# Substitutions in a minibinder against a Cyanothece response regulator receiver protein

Target sequence: MKALIVDQCLLLGTLLSRDLQDLGIGAIAVDTIARAKTEILRSKPDVLITDLFFKDGDFLEFASYRELFPIILLTIHHDSIGSDELKKGVDTCLHKSVNPIPLLVVAEKLVERRRAATLCRPILSGKI

Starting binder: MNEEREEILELFDEQMKKLRKEYKEKRKKAGSGKEIKFYRKEFRSMIALMFSMVLRFLERLEQ

Co-folded model of the target and the binder:
Amino acid sequence: MKALIVDQCLLLGTLLSRDLQDLGIGAIAVDTIARAKTEILRSKPDVLITDLFFKDGDFLEFASYRELFPIILLTIHHDSIGSDELKKGVDTCLHKSVNPIPLLVVAEKLVERRRAATLCRPILSGKI
Amino acid sequence: MNEEREEILELFDEQMKKLRKEYKEKRKKAGSGKEIKFYRKEFRSMIALMFSMVLRFLERLEQ
Repeated sequence: MKALIVDQCLLLGTLLSRDLQDLGIGAIAVDTIARAKTEILRSKPDVLITDLFFKDGDFLEFASYRELFPIILLTIHHDSIGSDELKKGVDTCLHKSVNPIPLLVVAEKLVERRRAATLCRPILSGKI
Repeated sequence: MNEEREEILELFDEQMKKLRKEYKEKRKKAGSGKEIKFYRKEFRSMIALMFSMVLRFLERLEQ
């Protein structure tokens, strides 16, 4: 499994990526939307872990990528995020203080659900 | 090991400067005491996270 971390605070993104690497996960951190999009083109991640705001936009810039991989929002504003905003752009939202192991558990479950859904593509049913 | 430690400490210094600058700008533009309190809480929360994660990293290097 490979994670792409997009965090406006490159220090936090870098340290999180190293925590995930220590747990056996491929992880790369970038600090802008533009750099994240370049990295997605270079090598598609299995999960995107994003911050709320960036100098070049906000997390909703990644919404169309949900067709390709799950997206996790990490923010100190977790308690202030409305459910409608979550539905528009991300698969789940966690507080940025989350420990790496619980974060990895959430990421693995989201990736497993996507892989299961892909293998069992919906078949149009005339029975309904 | 020393190169990794130096990289992280340089990032910490750079991000601390950015965070202080952003807080000062947000506080100047704030239109209410509620906004100032929100930005101060945001600033303090980010500082706490930065210190906590850097300290854990440095502890791991010393093992």

The site on this receiver protein centres on a hydrophobic patch of target L10, L11, L12 and L15. Around it lie the charged target residues R18 and D19, and loops bearing target C9, I76, H77 and K96 to V98. The 63-residue binder meets it with two helices.

All structures and binding outcomes here are computed predictions, not measurements. Each variant is built on and compared with the template, the best design so far. Residues belong to the binder unless marked as the target's.

## F38L/V54W/F57W/R60N

Q: F38, V54 and F57 rest on target H77, L11 and L15 respectively, and R60 forms salt bridges with target D19 and D22. Does the binder attach better after F38L/V54W/F57W/R60N?

A: No, it is predicted to attach far less well. W57 keeps target L15, but L38 loses its contact, W54 leaves target L11 and the salt bridges vanish. Two tryptophans may be too bulky here.

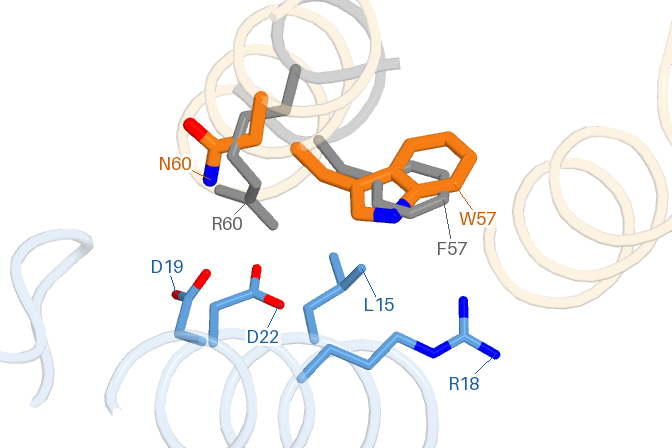
F57W and R60N near target L15, R18, D19 and D22, with old side chains gray, new ones orange and target residues blue. Throughout, dashed lines are the polar contacts of just the one model drawn; the discussion ignores those that don't recur across predictions.

## I8W/F38A

Q: I8 lies against target L15 and R18, and F38 against target H77. Would I8W/F38A make the complex more or less stable?

A: Far less stable, in the prediction, with no reliable placement of the binder. Crowding at position 8, loss of the F38 ring, or both could be responsible.

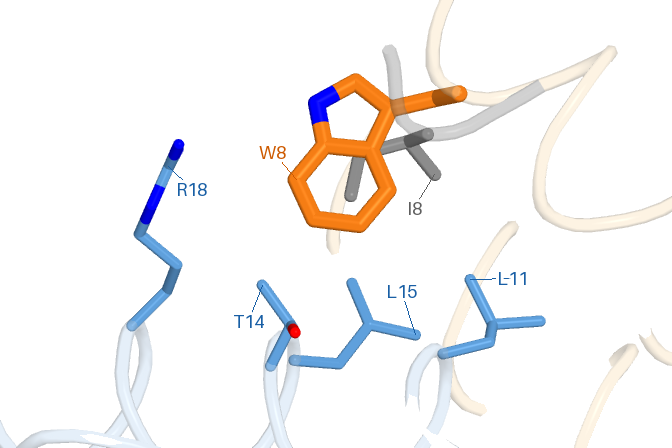
I8W beside target L11, T14, L15 and R18.

## Q15N/I47V

Q: Q15 touches target C9 and L11, while I47 has no lasting target contact. How does Q15N/I47V affect binding?

A: The predicted effect is positive, and this variant becomes the template. N15 keeps both contacts and adds a hydrogen bond to the backbone of target L10, though M46 loses some packing. The shorter amide probably suits that backbone, but its effect cannot be separated from I47V.

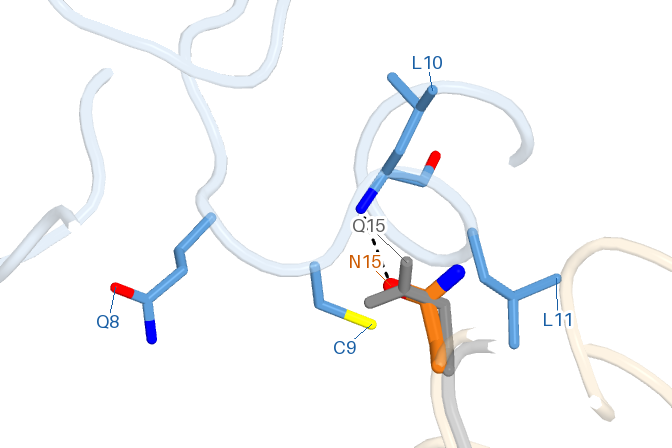
Q15N beside target Q8, C9, L10 and L11.

## L49M/R60Y

Q: L49 sits against target L12, K96 and S97, and R60 pairs with target D19 and D22. Does binding survive L49M/R60Y intact?

A: No, predicted binding weakens. M49 loses target S97 and Y60 makes no stable contact, although M46 and M53 gain packing. Flexible methionine may fit less snugly than leucine, and the lost charge pairs may contribute.

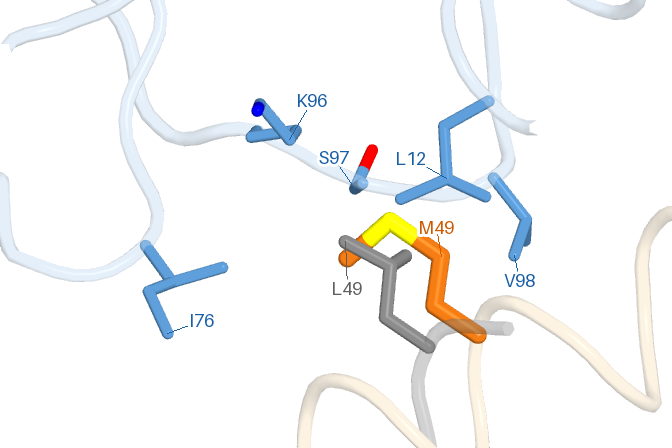
L49M among target L12, I76, K96, S97 and V98.

## E4P/N15K/V54A/F57P

Q: E4 pairs with target R18, N15 bonds to the target L10 backbone, V54 touches target L11, and F57 covers target L15 and R18. Is E4P/N15K/V54A/F57P predicted to improve on the template?

A: No, it is a large step backward, and no dependable binding arrangement emerges. Proline lacks a backbone NH and may disrupt the helices, while the other substitutions alter interface side chains.

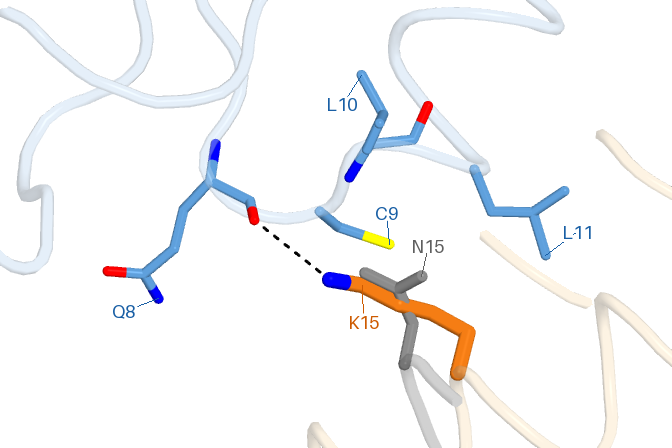
N15K near target Q8, C9, L10 and L11.

## F12M/F57L

Q: F12 leans on target L11, and F57 on target L15 and R18. Should F12M/F57L bind worse than the template?

A: Yes, far worse by prediction. L57 keeps both partners, but M12 only grazes target L11, and E4, I8 and binder L11 each lose packing, despite gains at S45 and M46. The aromatic rings may help seat the first helix.

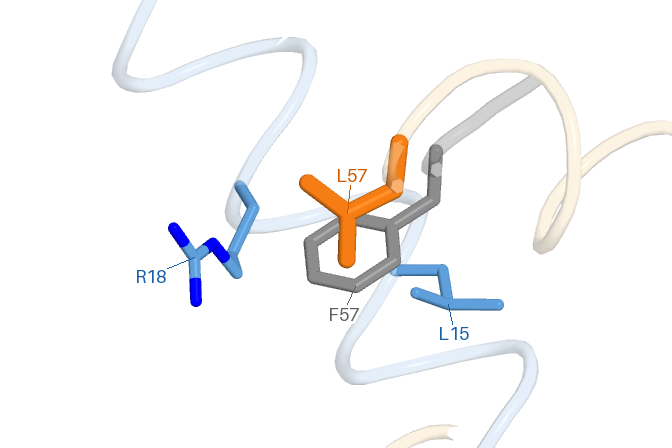
F57L against target L15 and R18.

## I8F/F12Y

Q: I8 contacts target L15, and F12 contacts target L11. Does the binder attach better after I8F/F12Y?

A: No, it is expected to attach far less well, and its position on the target is uncertain. As with I8W, a ring at position 8 may not fit, and tyrosine's hydroxyl may also be unwelcome among leucines.

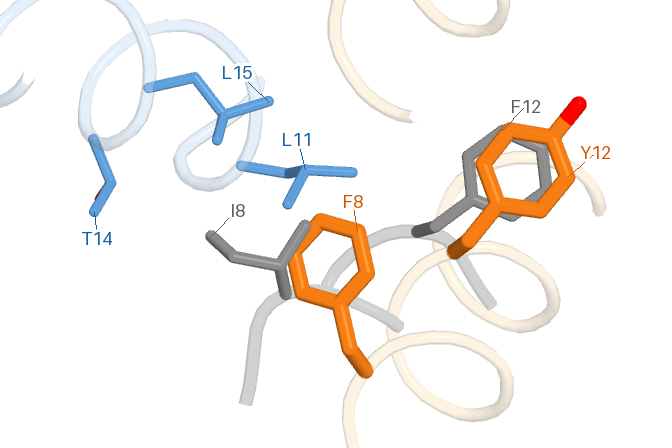
I8F and F12Y near target L11, T14 and L15.

## S45T/R56K

Q: S45 brushes target I76. R56 pairs with target D19, hydrogen-bonds to target N99 and touches target P100. Would S45T/R56K make the complex more or less stable?

A: More stable, as modelled, making this the new template. T45 rests against target I76, while K56 retains only the salt bridge. Threonine's extra methyl plausibly suits the hydrophobic isoleucine, though neither substitution is tested alone.

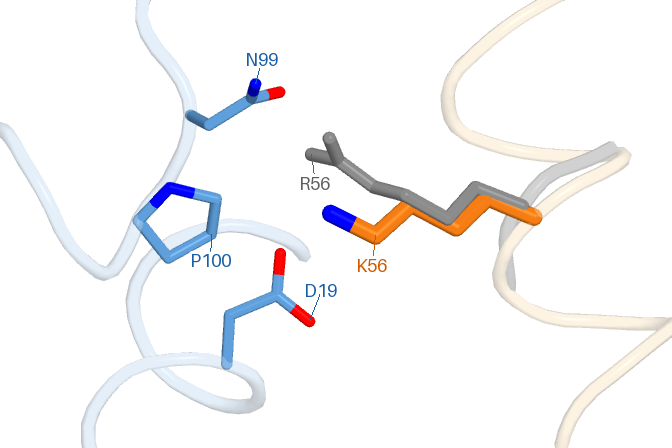
R56K beside target D19, N99 and P100.

## M50Q/M53A

Q: M50 lies on target C9, L11 and L12, and M53 on target L12 and L15. What is the impact of M50Q/M53A on binding?

A: Strongly negative, the prediction says. Q50 keeps the same neighbours, A53 hardly reaches its own, and N15 loses its bond to target L10. Burying a polar amide among leucines is a likely cost.

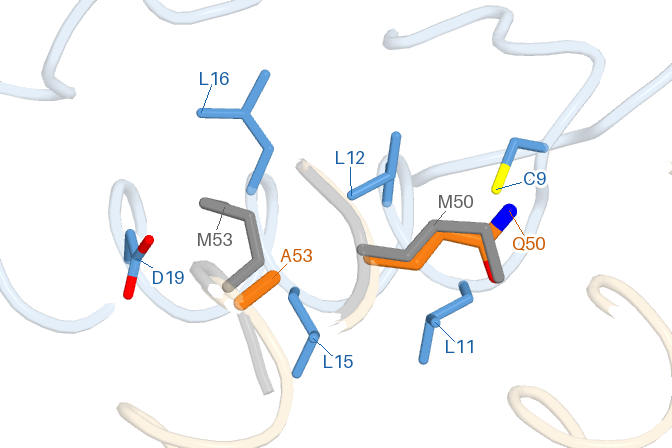
M50Q and M53A facing target C9, L11, L12 and L15.

## K21E/S52A/M53A/R60S

Q: K21 and S52 have no persistent target contacts, M53 touches target L12 and L15, and R60 pairs with target D19 and D22. Does binding survive K21E/S52A/M53A/R60S?

A: Yes, and it is predicted to improve, so all four enter the template. Both alanines touch the target only lightly. Hydrogen bonds appear from S60 to target R18, E22 to target Q8, and K56 to the target V98 backbone. Smaller side chains may let the helix settle differently. Since M53A is tolerated here, M50Q looks the likelier cause of the previous setback.

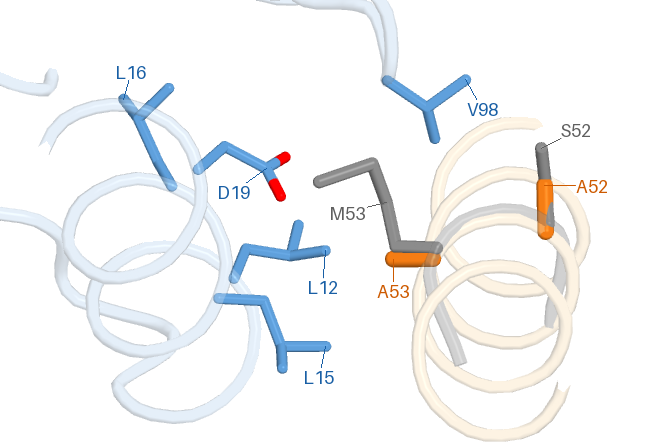
M53A and S52A near target L12, L15 and V98.

## L11Y/E22Q/A53V/K56R

Q: Binder L11 touches target L10, L11 and T14, and E22 bonds to target Q8. A53 skims the surface, and K56 engages target D19 and V98. Is L11Y/E22Q/A53V/K56R a predicted improvement?

A: No, it is a large step backward. Y11 adds hydrogen bonds to target L10 and T14, and V53 and R56 add packing. However, Q22 loses the bond to target Q8, N15 its bond to target L10, and I8 its contact with target L15. The larger side chains may displace more useful interactions.

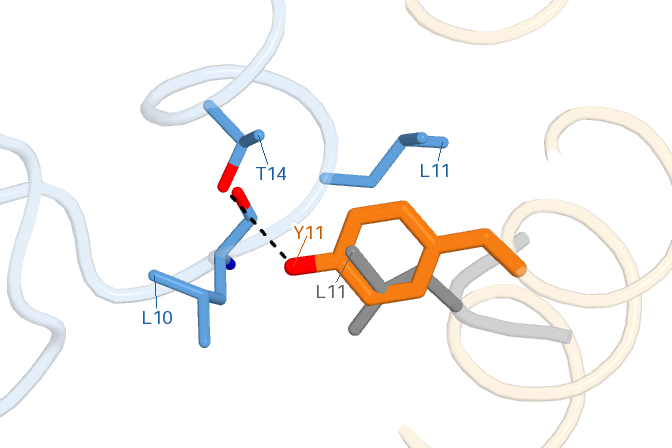
Binder L11Y against target L10, L11 and T14.

## F38K/F57Q

Q: F38 rests on target H77, and F57 on target L15 and R18. Should F38K/F57Q bind worse than the template?

A: Yes, predicted binding is far worse. K38 has no lasting contact, and I8 loses target L15. Q57 keeps its neighbours and adds a hydrogen bond to target R18, which apparently cannot make up for two lost aromatic surfaces.

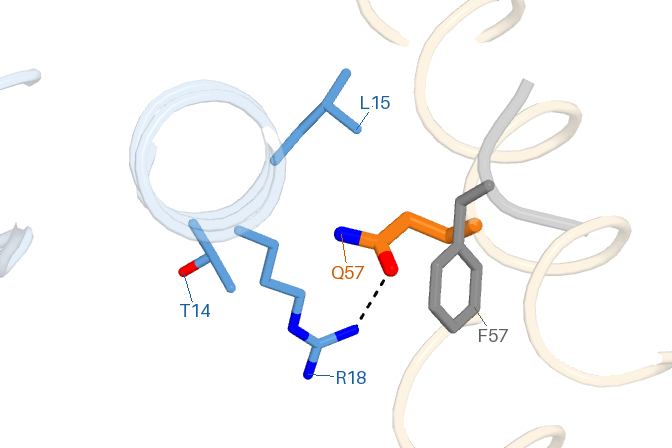
F57Q beside target T14, L15 and R18.

## L49F/A52D

Q: L49 meets target L12, K96 and S97, while A52 just reaches target V98. Does the binder attach better after L49F/A52D?

A: No, it is predicted to attach less well. F49 adds target V98, but M46 loses target C9. The ring may nudge its neighbours, and D52 puts a charge beside a hydrophobic valine.

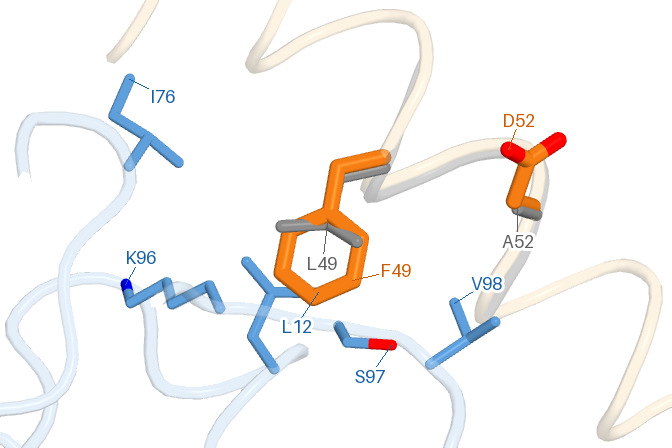
L49F and A52D near target L12, K96, S97 and V98.

## E4N/F12Q/K56S/F57H

Q: E4 and K56 form salt bridges with target R18 and D19 respectively, while F12 and F57 cover target L11 and L15. Would E4N/F12Q/K56S/F57H make the complex more or less stable?

A: Far less stable, as computed. Both salt bridges disappear, although Q12 and H57 still touch the leucines and H57 bonds to target D19. Lost charge pairing and poorer hydrophobic cover probably combine.

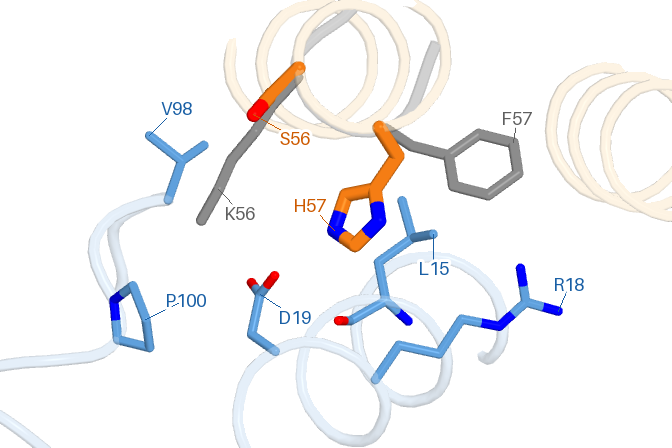
F57H and K56S near target L15, R18, D19 and V98.

## I8V/L49F

Q: I8 touches target L15, and L49 touches target L12, K96 and S97. How does I8V/L49F affect binding?

A: The expected effect is negative. V8 keeps its partner, F49 trades target L12 for target I76, and M46 again loses target C9. That repeated loss hints that phenylalanine fits poorly at position 49.

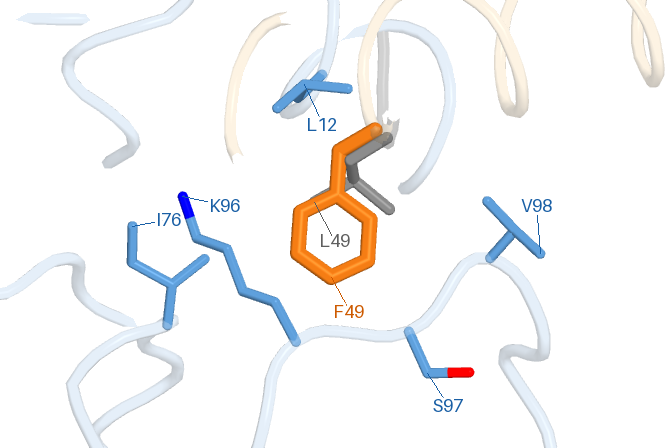
L49F among target L12, I76, K96 and S97.

## I8L/K18P

Q: I8 lies against target L15, and K18 grazes target Q8. Does binding survive I8L/K18P intact?

A: No, modelled binding weakens greatly. L8 reaches target L11 as well as L15, but P18 makes no steady contact, E22 loses target Q8 and M46 loses target C9. Proline probably distorts the first helix, though I8L may contribute.

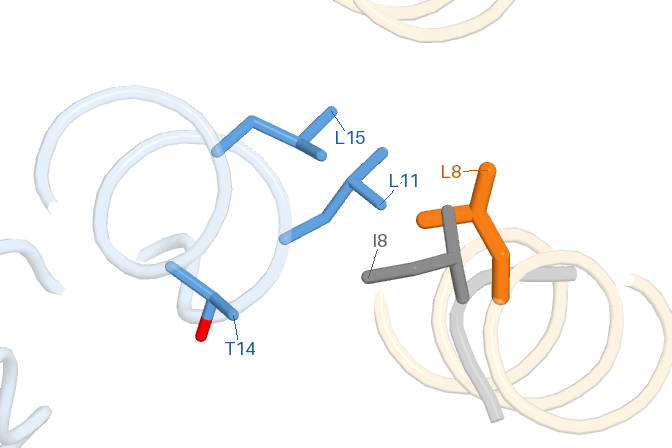
I8L beside target L11, T14 and L15.

## What this target wants from a binder

The best design carries Q15N/K21E/S45T/I47V/S52A/M53A/R56K/R60S. It is predicted to bind far better than the starting binder, with a confidently modelled interface.

Final sequence: MNEEREEILELFDENMKKLREEYKEKRKKAGSGKEIKFYRKEFRTMVALMFAAVLKFLESLEQ

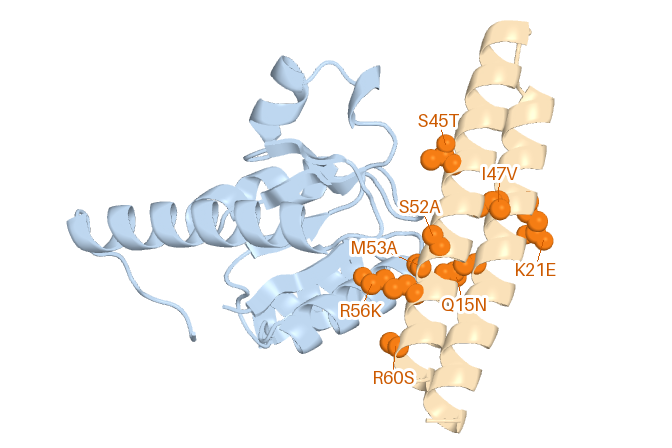
The final complex, with the target pale blue, the binder pale orange and side chains that differ from the start as orange spheres.

The predictions favor hydrophobic cover for the target's leucine patch, supplied by binder I8, L11, F12, L49, M50, V54 and F57. F38, T45 and M46 extend the packing to target H77 and I76, and small alanines suffice at positions 52 and 53.

Around this core, they favor well-placed polar groups: N15 against the backbone of target L10 and L11, E22 at target Q8, E42 at target H77, E4 and S60 at target R18, and K56 at target D19 and V98.

They disfavor aromatic rings at positions 8, 11 and 49, replacement of F12, F38 or F57, a polar residue at 50, and prolines within the helices. Because the substitutions come in groups, these preferences are inferences, but added contacts repeatedly fail to help when existing ones are disturbed.